# Mutating an antibody Fv against a DUF971 domain-containing protein

The target is a DUF971 domain-containing protein from Chloroflexota.

Target sequence: MNNLTPAQKTPQNIEVDIRQREVRITWQDGVQHTFTFDDLRRICPCAVCNELRRSDDPLRILTPDQQVVNADLLPARPVEMVGNYGLQFFWQDGHNSGIYAFDYLRQMGDGQETG

Starting Fv, numbered sequentially along each chain: VH: QVQLQESGPGLVKPSQTLSLTCSFSGFSLSILGVAVGWIRQPSGKGLEWLAHILYDDEKNYNPSLKSRLTISKDTSKNQVSLKITSVTAADTAVYFCARINTLFRVIQSWGQGTLVTVSS VL: DIQMTQSTSSLSASVGDRVTITCRASQSIGNSLNWYQQKPGKAVKLLIYWASNLQSGVPSRFSGSGSGTDYTLTISSLQQEDFATYFCQQGYGSPGTFGQGTKLEIK

A model of the two together, with the target as the first chain:
Amino acid sequence: MNNLTPAQKTPQNIEVDIRQREVRITWQDGVQHTFTFDDLRRICPCAVCNELRRSDDPLRILTPDQQVVNADLLPARPVEMVGNYGLQFFWQDGHNSGIYAFDYLRQMGDGQETG
Amino acid sequence: QVQLQESGPGLVKPSQTLSLTCSFSGFSLSILGVAVGWIRQPSGKGLEWLAHILYDDEKNYNPSLKSRLTISKDTSKNQVSLKITSVTAADTAVYFCARINTLFRVIQSWGQGTLVTVSS
Amino acid sequence: DIQMTQSTSSLSASVGDRVTITCRASQSIGNSLNWYQQKPGKAVKLLIYWASNLQSGVPSRFSGSGSGTDYTLTISSLQQEDFATYFCQQGYGSPGTFGQGTKLEIK
Repeated sequence: MNNLTPAQKTPQNIEVDIRQREVRITWQDGVQHTFTFDDLRRICPCAVCNELRRSDDPLRILTPDQQVVNADLLPARPVEMVGNYGLQFFWQDGHNSGIYAFDYLRQMGDGQETG
Repeated sequence: QVQLQESGPGLVKPSQTLSLTCSFSGFSLSILGVAVGWIRQPSGKGLEWLAHILYDDEKNYNPSLKSRLTISKDTSKNQVSLKITSVTAADTAVYFCARINTLFRVIQSWGQGTLVTVSS
Repeated sequence: DIQMTQSTSSLSASVGDRVTITCRASQSIGNSLNWYQQKPGKAVKLLIYWASNLQSGVPSRFSGSGSGTDYTLTISSLQQEDFATYFCQQGYGSPGTFGQGTKLEIK
């Protein structure tokens, strides 16, 4: 989002805790956010996931692989940096096409605090 | 609070094996993207990365020194150890333990360092 | 190995001066360039990561810039506590290699 300062959207630290199944981000402005793997999988920004979230068919029934619960990362290649601007997660369900930009992650984390 | 403390012999004779231990606190090697490693600095000279070890026991060594280096960890004690075999006077240096962020590819925290002198 | 060159080994400056320290890589390193400060008897301190990002707790008078093979650290108004040795380090390749260091001395 164009209203974020560089300090709000630049990570100071990122921890991927496989045992607790969460990602913790400390931003340069000192804010800390925790995302569960389920939360991250649910907010995947790829085109397929966005299309599913934008469906206006109230009777649509998601298949079991579209109902993401208990998401886990691939052990051998769980997460990578994309340039200096985002993360790519490699889920065990084979989904890996979402690029989570840091400004997107900041917005999602800020939205959790207002809930 | 992240802390790293080096422990070493101070003095080692040429041809012997130098053994170093890093005791750390305030973080865990069970976190993806965290490594503990070793950097050295001869007196008045530059810094040289030696080795680091990750949460999954992946080990990375400086290729120019790899045949003489062994890094290991003891996760239950929060310790990482380095051995350097067949030391010479060129191995005289301050040895630093370091916490490395492998996603950012940066050294985020350094210990105070420990001097090791190789002298007959 | 990727060689990191700091062409100036020693610099003399006065408090209040603007100081620039340069670092050159033997190949492009994709802005994976970090700057560290070393003072005698103290732990080395990270200043800048990813060429231009300021580490938490580092004064804003420090800044980093550059791309490709050429990088700079700038201190906009030198303070007494800034007299130290400064190292660049690339995180692109293995091993992560350091420049030779630039010692900043009081004039």

Every structure here is a computed model, and every binding outcome is a prediction drawn from those models.

## Round 1: VH Y55->L

VH Y55, in CDR-H2, rests against target I18. Changing it to leucine is predicted to impair binding. The variant has no reliable pose to inspect, but a flat ring may cover I18 better than a shorter, branched side chain does. The starting Fv remains the parent sequence.

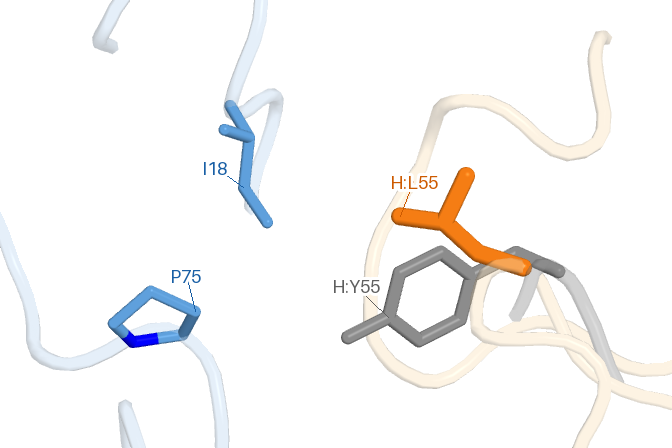
VH Y55->L beside target I18 and P75, with the old side chain gray, the new one orange and target residues blue. In every panel, a dashed line is a polar contact in that particular model; the text follows the consensus of the predictions, so the two can differ.

## Round 2: VH F104->R

In CDR-H3, VH F104 lies along target P11, Q12, N13 and I14. With arginine here, predicted affinity falls, and the mutation is dropped. The model cannot place this variant with confidence. A long, charged side chain is probably hard to fit and solvate so close to the target.

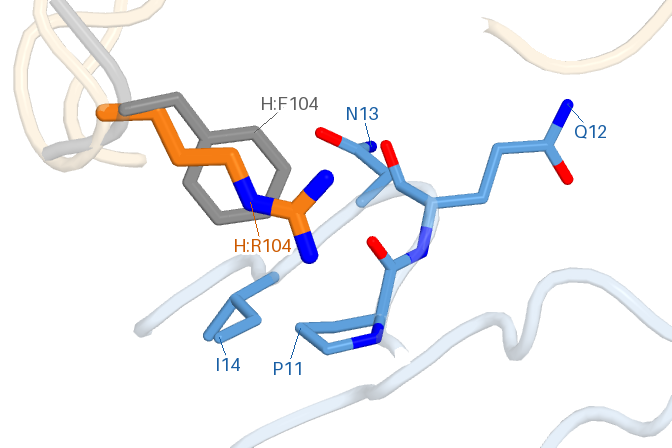
VH F104->R, overlaid on the parent's pose, with target P11, Q12, N13 and I14.

## Round 3: VL W50->F

VL W50, in CDR-L2, touches target P11, M81, N84 and F102. The swap to phenylalanine is expected to hurt, so tryptophan stays. The new binding geometry is uncertain, though a single ring plausibly cannot span this mostly nonpolar patch as the larger indole does.

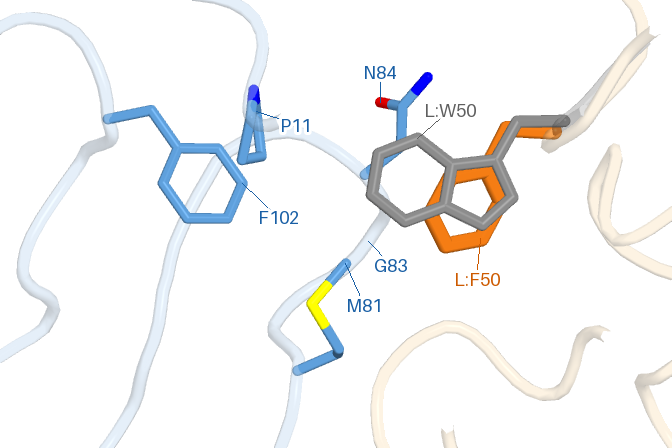
VL W50->F among target P11, M81, G83, N84 and F102.

## Round 4: VL S32->N

VL S32, in CDR-L1, has no consistent contact with the target. When it becomes asparagine, the modelled interaction gets stronger, and this variant becomes the parent sequence. VL N32 has no stable partner in this model either, so the contacts do not explain the gain. Its longer reach toward nearby target N84 is one possibility.

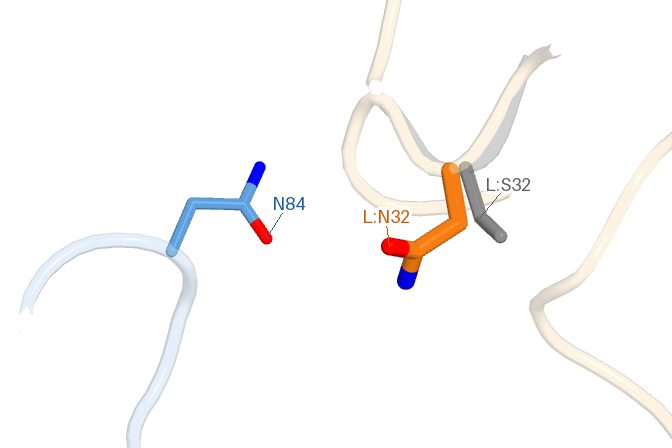
VL S32->N shown with target N84.

## Round 5: VH F104->Y

This mutation adds a hydroxyl to the VH F104 ring, which sits against target P11 through I14. It is predicted to be severely damaging and is not kept. No trustworthy pose emerges. Such a large penalty for a small addition suggests that the ring tip has little spare room, or that a hydroxyl buried there lacks a partner.

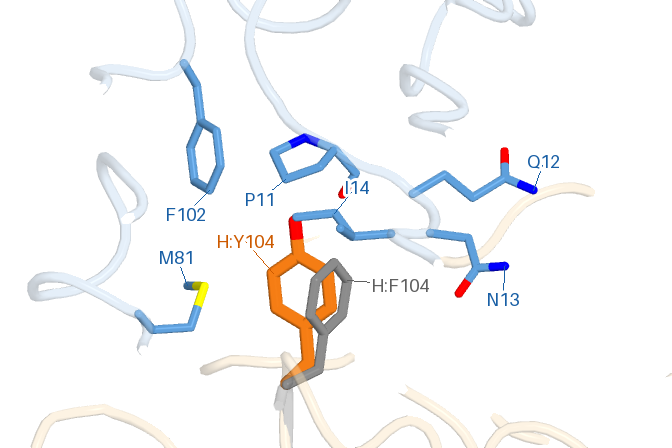
VH F104->Y, superimposed on the parent's pose, with target P11 through I14, M81 and F102.

## Round 6: VH S30->N and VH F104->S

VH S30, in CDR-H1, only grazes target R19, while VH F104 covers target P11 through I14. Together, asparagine and serine at these positions are predicted to be tolerated, with little net change, and the parent sequence is retained.

VH N30 makes no lasting contact, and VH S104 just brushes target M81. Elsewhere, VH V34 now meets target E15, VH N101 hydrogen-bonds to the backbone of target I14, and VL N53 touches target T10. Removing the ring may let its neighbors settle closer and offset the lost packing, although the two mutations cannot be judged separately.

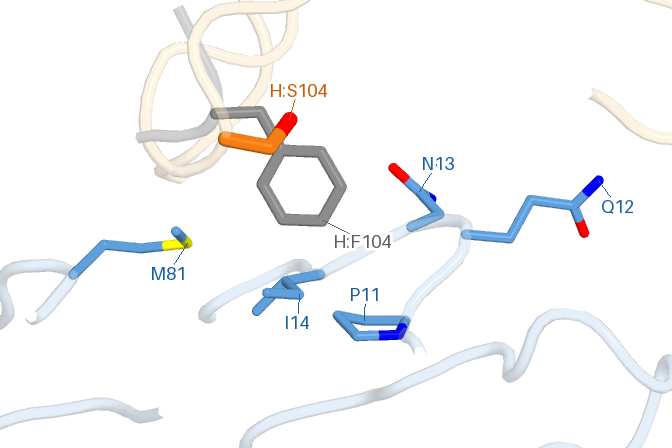
VH F104->S with target P11 through I14 and M81.

## Round 7: VH N101->D

VH N101, in CDR-H3, hydrogen-bonds to target N13. Aspartate has nearly the same shape, and with it predicted affinity falls sharply, so asparagine is kept. The variant's pose is unresolved. The likely cause is that an amide can donate hydrogen bonds, whereas a carboxylate only accepts them and is costly to bury.

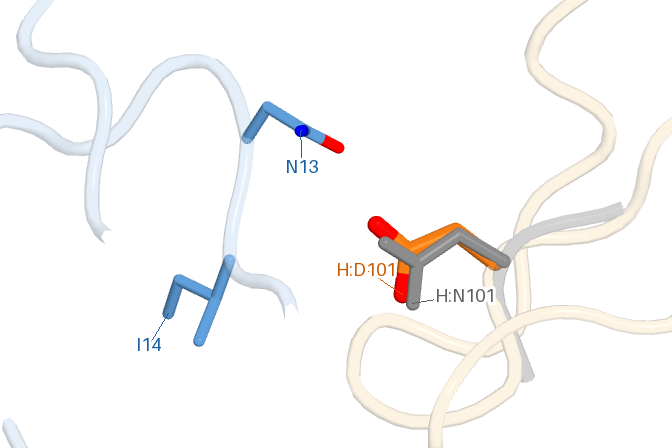
VH N101->D next to target N13 and I14.

## Round 8: VL G30->I

VL G30, in CDR-L1, makes only glancing contact with target N84. Isoleucine here is expected to hurt badly and is discarded. There is no dependable model of this complex, and so light a contact hardly explains the loss. Glycine may permit a loop conformation that a bulky, beta-branched residue cannot adopt.

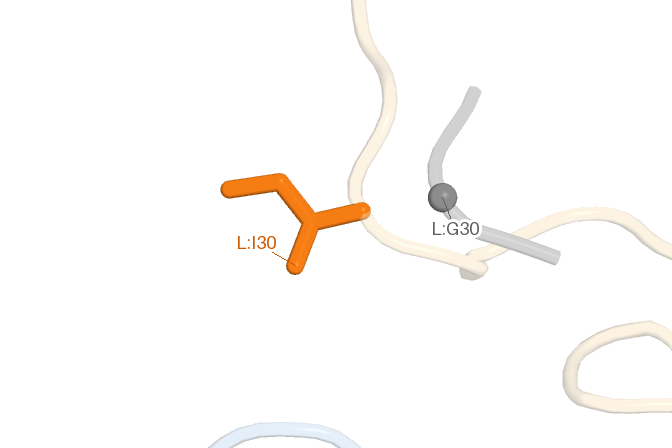
VL G30->I, with no target residue near enough to be drawn.

## Round 9: VH I31->K

VH I31, in CDR-H1, leans on target E15 and D17, and the mutation puts a positive charge beside these two acids. The modelled interaction gets much weaker, leaving the parent sequence unchanged. With no clear pose, the reason is a guess: isoleucine's compact shape may matter more than any salt bridge a flexible lysine could make.

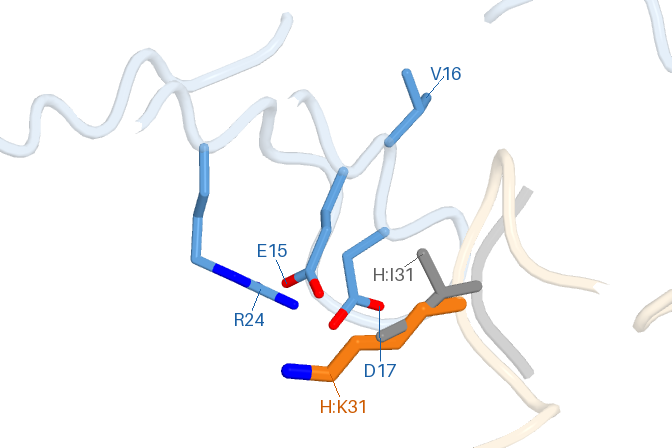
VH I31->K, placed on the parent's pose, with target E15, V16, D17 and R24.

## Round 10: VH L103->G

In the current parent, VH L103 of CDR-H3 nestles against target I14, E80 and M81. Cutting it back to glycine is predicted to impair binding greatly, so leucine stays. The variant cannot be positioned reliably. Losing the side chain probably leaves a hydrophobic gap and loosens the loop.

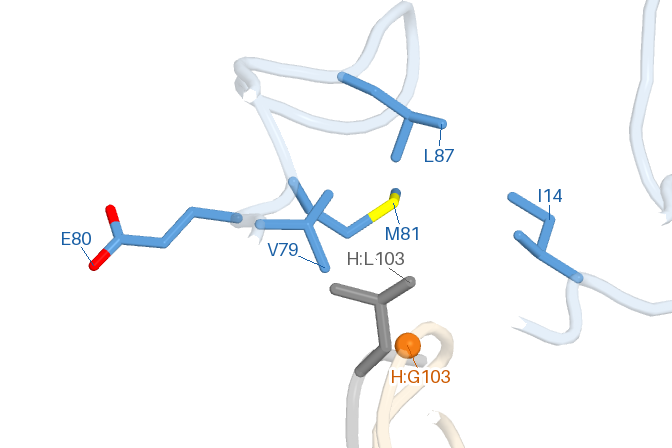
VH L103->G, overlaid on the parent's pose, with target I14, V79, E80, M81 and L87.

## Round 11: VH S30->D and VH L54->E

VH S30 skims target R19, and VH L54, in CDR-H2, has no regular target contact. With both made acidic, predicted affinity rises substantially, and the double mutant becomes the parent sequence.

Neither new residue holds a steady contact, and the only addition is VH L32 against target V79, so the contacts explain little. Longer-range attraction to target R19 could contribute, as could a shift in the loops. Neither mutation is tested alone, so the credit belongs to the pair.

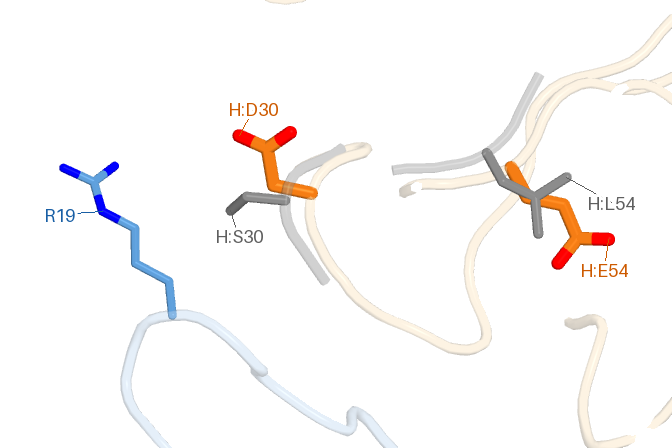
VH S30->D and VH L54->E with target R19.

## Round 12: VH Q108->H

VH Q108, in CDR-H3, lightly touches target Q12 and N13. Histidine is predicted to be damaging and is not carried forward. It brushes the same residues, and VH L103 picks up contact with target E80, so the contacts give no clear cause. Perhaps a flexible amide adapts to this polar strand better than a rigid ring.

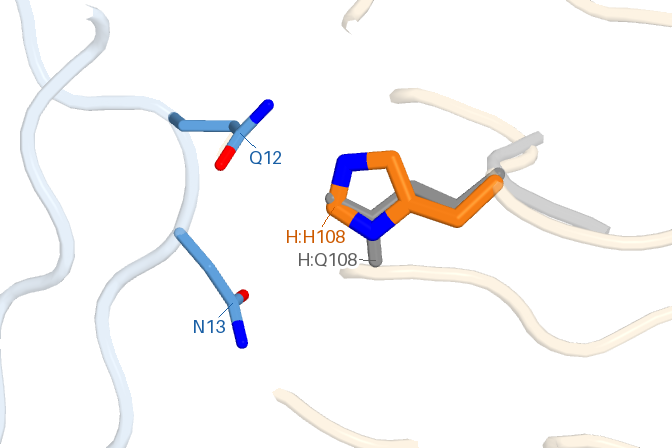
VH Q108->H beside target Q12 and N13.

## Round 13: VL Y49->L

The framework residue VL Y49 hydrogen-bonds to target Q28 and to the backbone of target P11. Leucine leaves predicted affinity about level, and the parent sequence keeps its tyrosine.

VL L49 has no persistent contact. VL W50 also loses target P11 and F102, and the VL L54 backbone loses its hydrogen bond to target Q28. In exchange, VH F104 reaches target M81 and VH Q108 bonds to the backbone of target Q12. The gains on VH may balance the losses on VL.

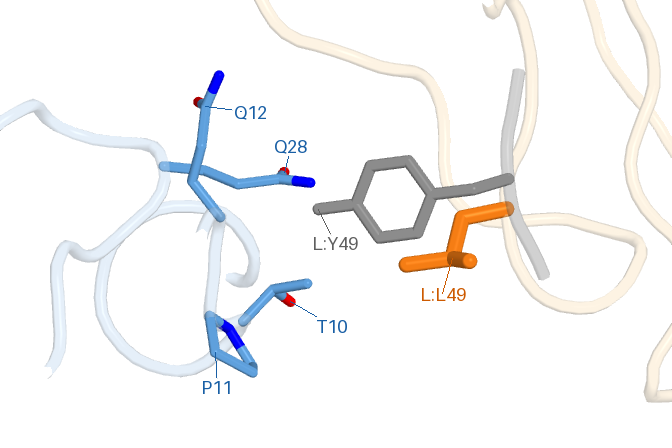
VL Y49->L with target T10, P11, Q12 and Q28.

## Round 14: VH F104->L

VH F104 still lies across target P11, Q12, N13 and I14. Replacing it with leucine is predicted to improve binding, and the mutation is kept.

VH L104 holds on to target P11 and I14. VH V34 gains contact with target E15, while VH N101 and VH Q108 hydrogen-bond to the target backbone at I14 and Q12, respectively. VL Y49 loses its bond to target Q28. A smaller nonpolar residue seems to let CDR-H3 approach the strand while preserving packing. That would fit the losses with the longer arginine and tyrosine, and the neutral result for the serine-containing pair.

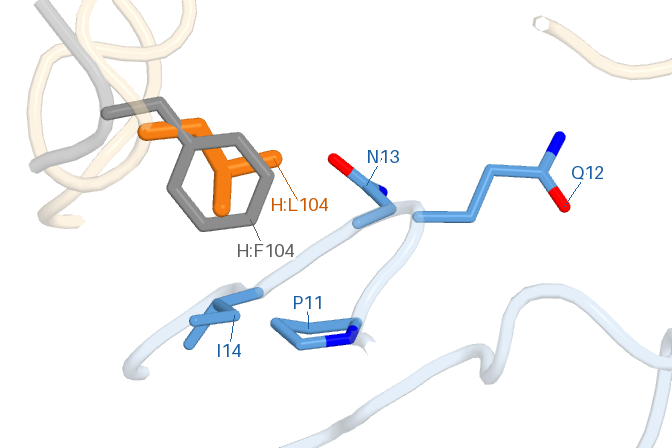
VH F104->L against target P11, Q12, N13 and I14.

## The resulting Fv and what the target wants

The best design of the series carries VL S32->N, VH S30->D, VH L54->E and VH F104->L, and its predicted binding is far stronger than that of the start.

Final Fv: VH: QVQLQESGPGLVKPSQTLSLTCSFSGFSLDILGVAVGWIRQPSGKGLEWLAHIEYDDEKNYNPSLKSRLTISKDTSKNQVSLKITSVTAADTAVYFCARINTLLRVIQSWGQGTLVTVSS VL: DIQMTQSTSSLSASVGDRVTITCRASQSIGNNLNWYQQKPGKAVKLLIYWASNLQSGVPSRFSGSGSGTDYTLTISSLQQEDFATYFCQQGYGSPGTFGQGTKLEIK

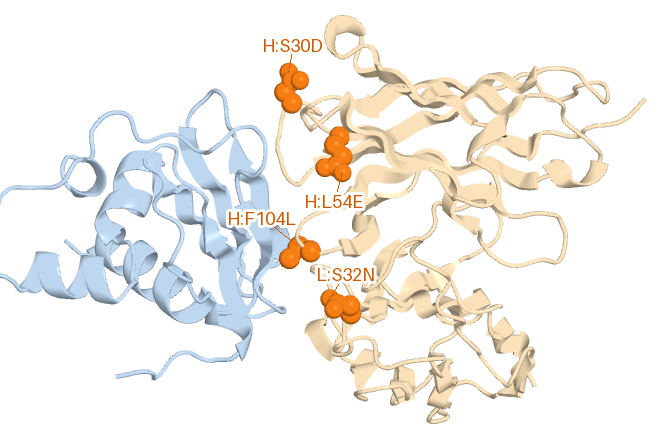
The whole final complex, with the target pale blue, the binder pale orange and side chains that differ from the start as orange spheres.

The predictions favor a binder that fits closely along target P11 through D17 and covers the neighboring surface around target M81. In the confidently modelled final complex, nonpolar packing comes mainly from VH I31, L32, L103 and L104, together with the broad indole of VL W50. At VH 104, medium-sized leucine does best among the residues tried.

Neutral amides suit the polar contacts. VH N101 and Q108 bond to target N13 and the adjacent backbone, and VL N32 now bonds to target N84. The VH L32 backbone also pairs with that of target V16. At the periphery, the models prefer the acidic combination of VH D30 and E54, while the hydrogen bonds of VL Y49 appear replaceable.

The predictions argue against lysine at VH 31, aspartate at VH 101, arginine or tyrosine at VH 104, and histidine at VH 108. They also disfavor the smaller replacements tried for VH Y55, VH L103 and VL W50, and a bulky isoleucine in place of VL G30.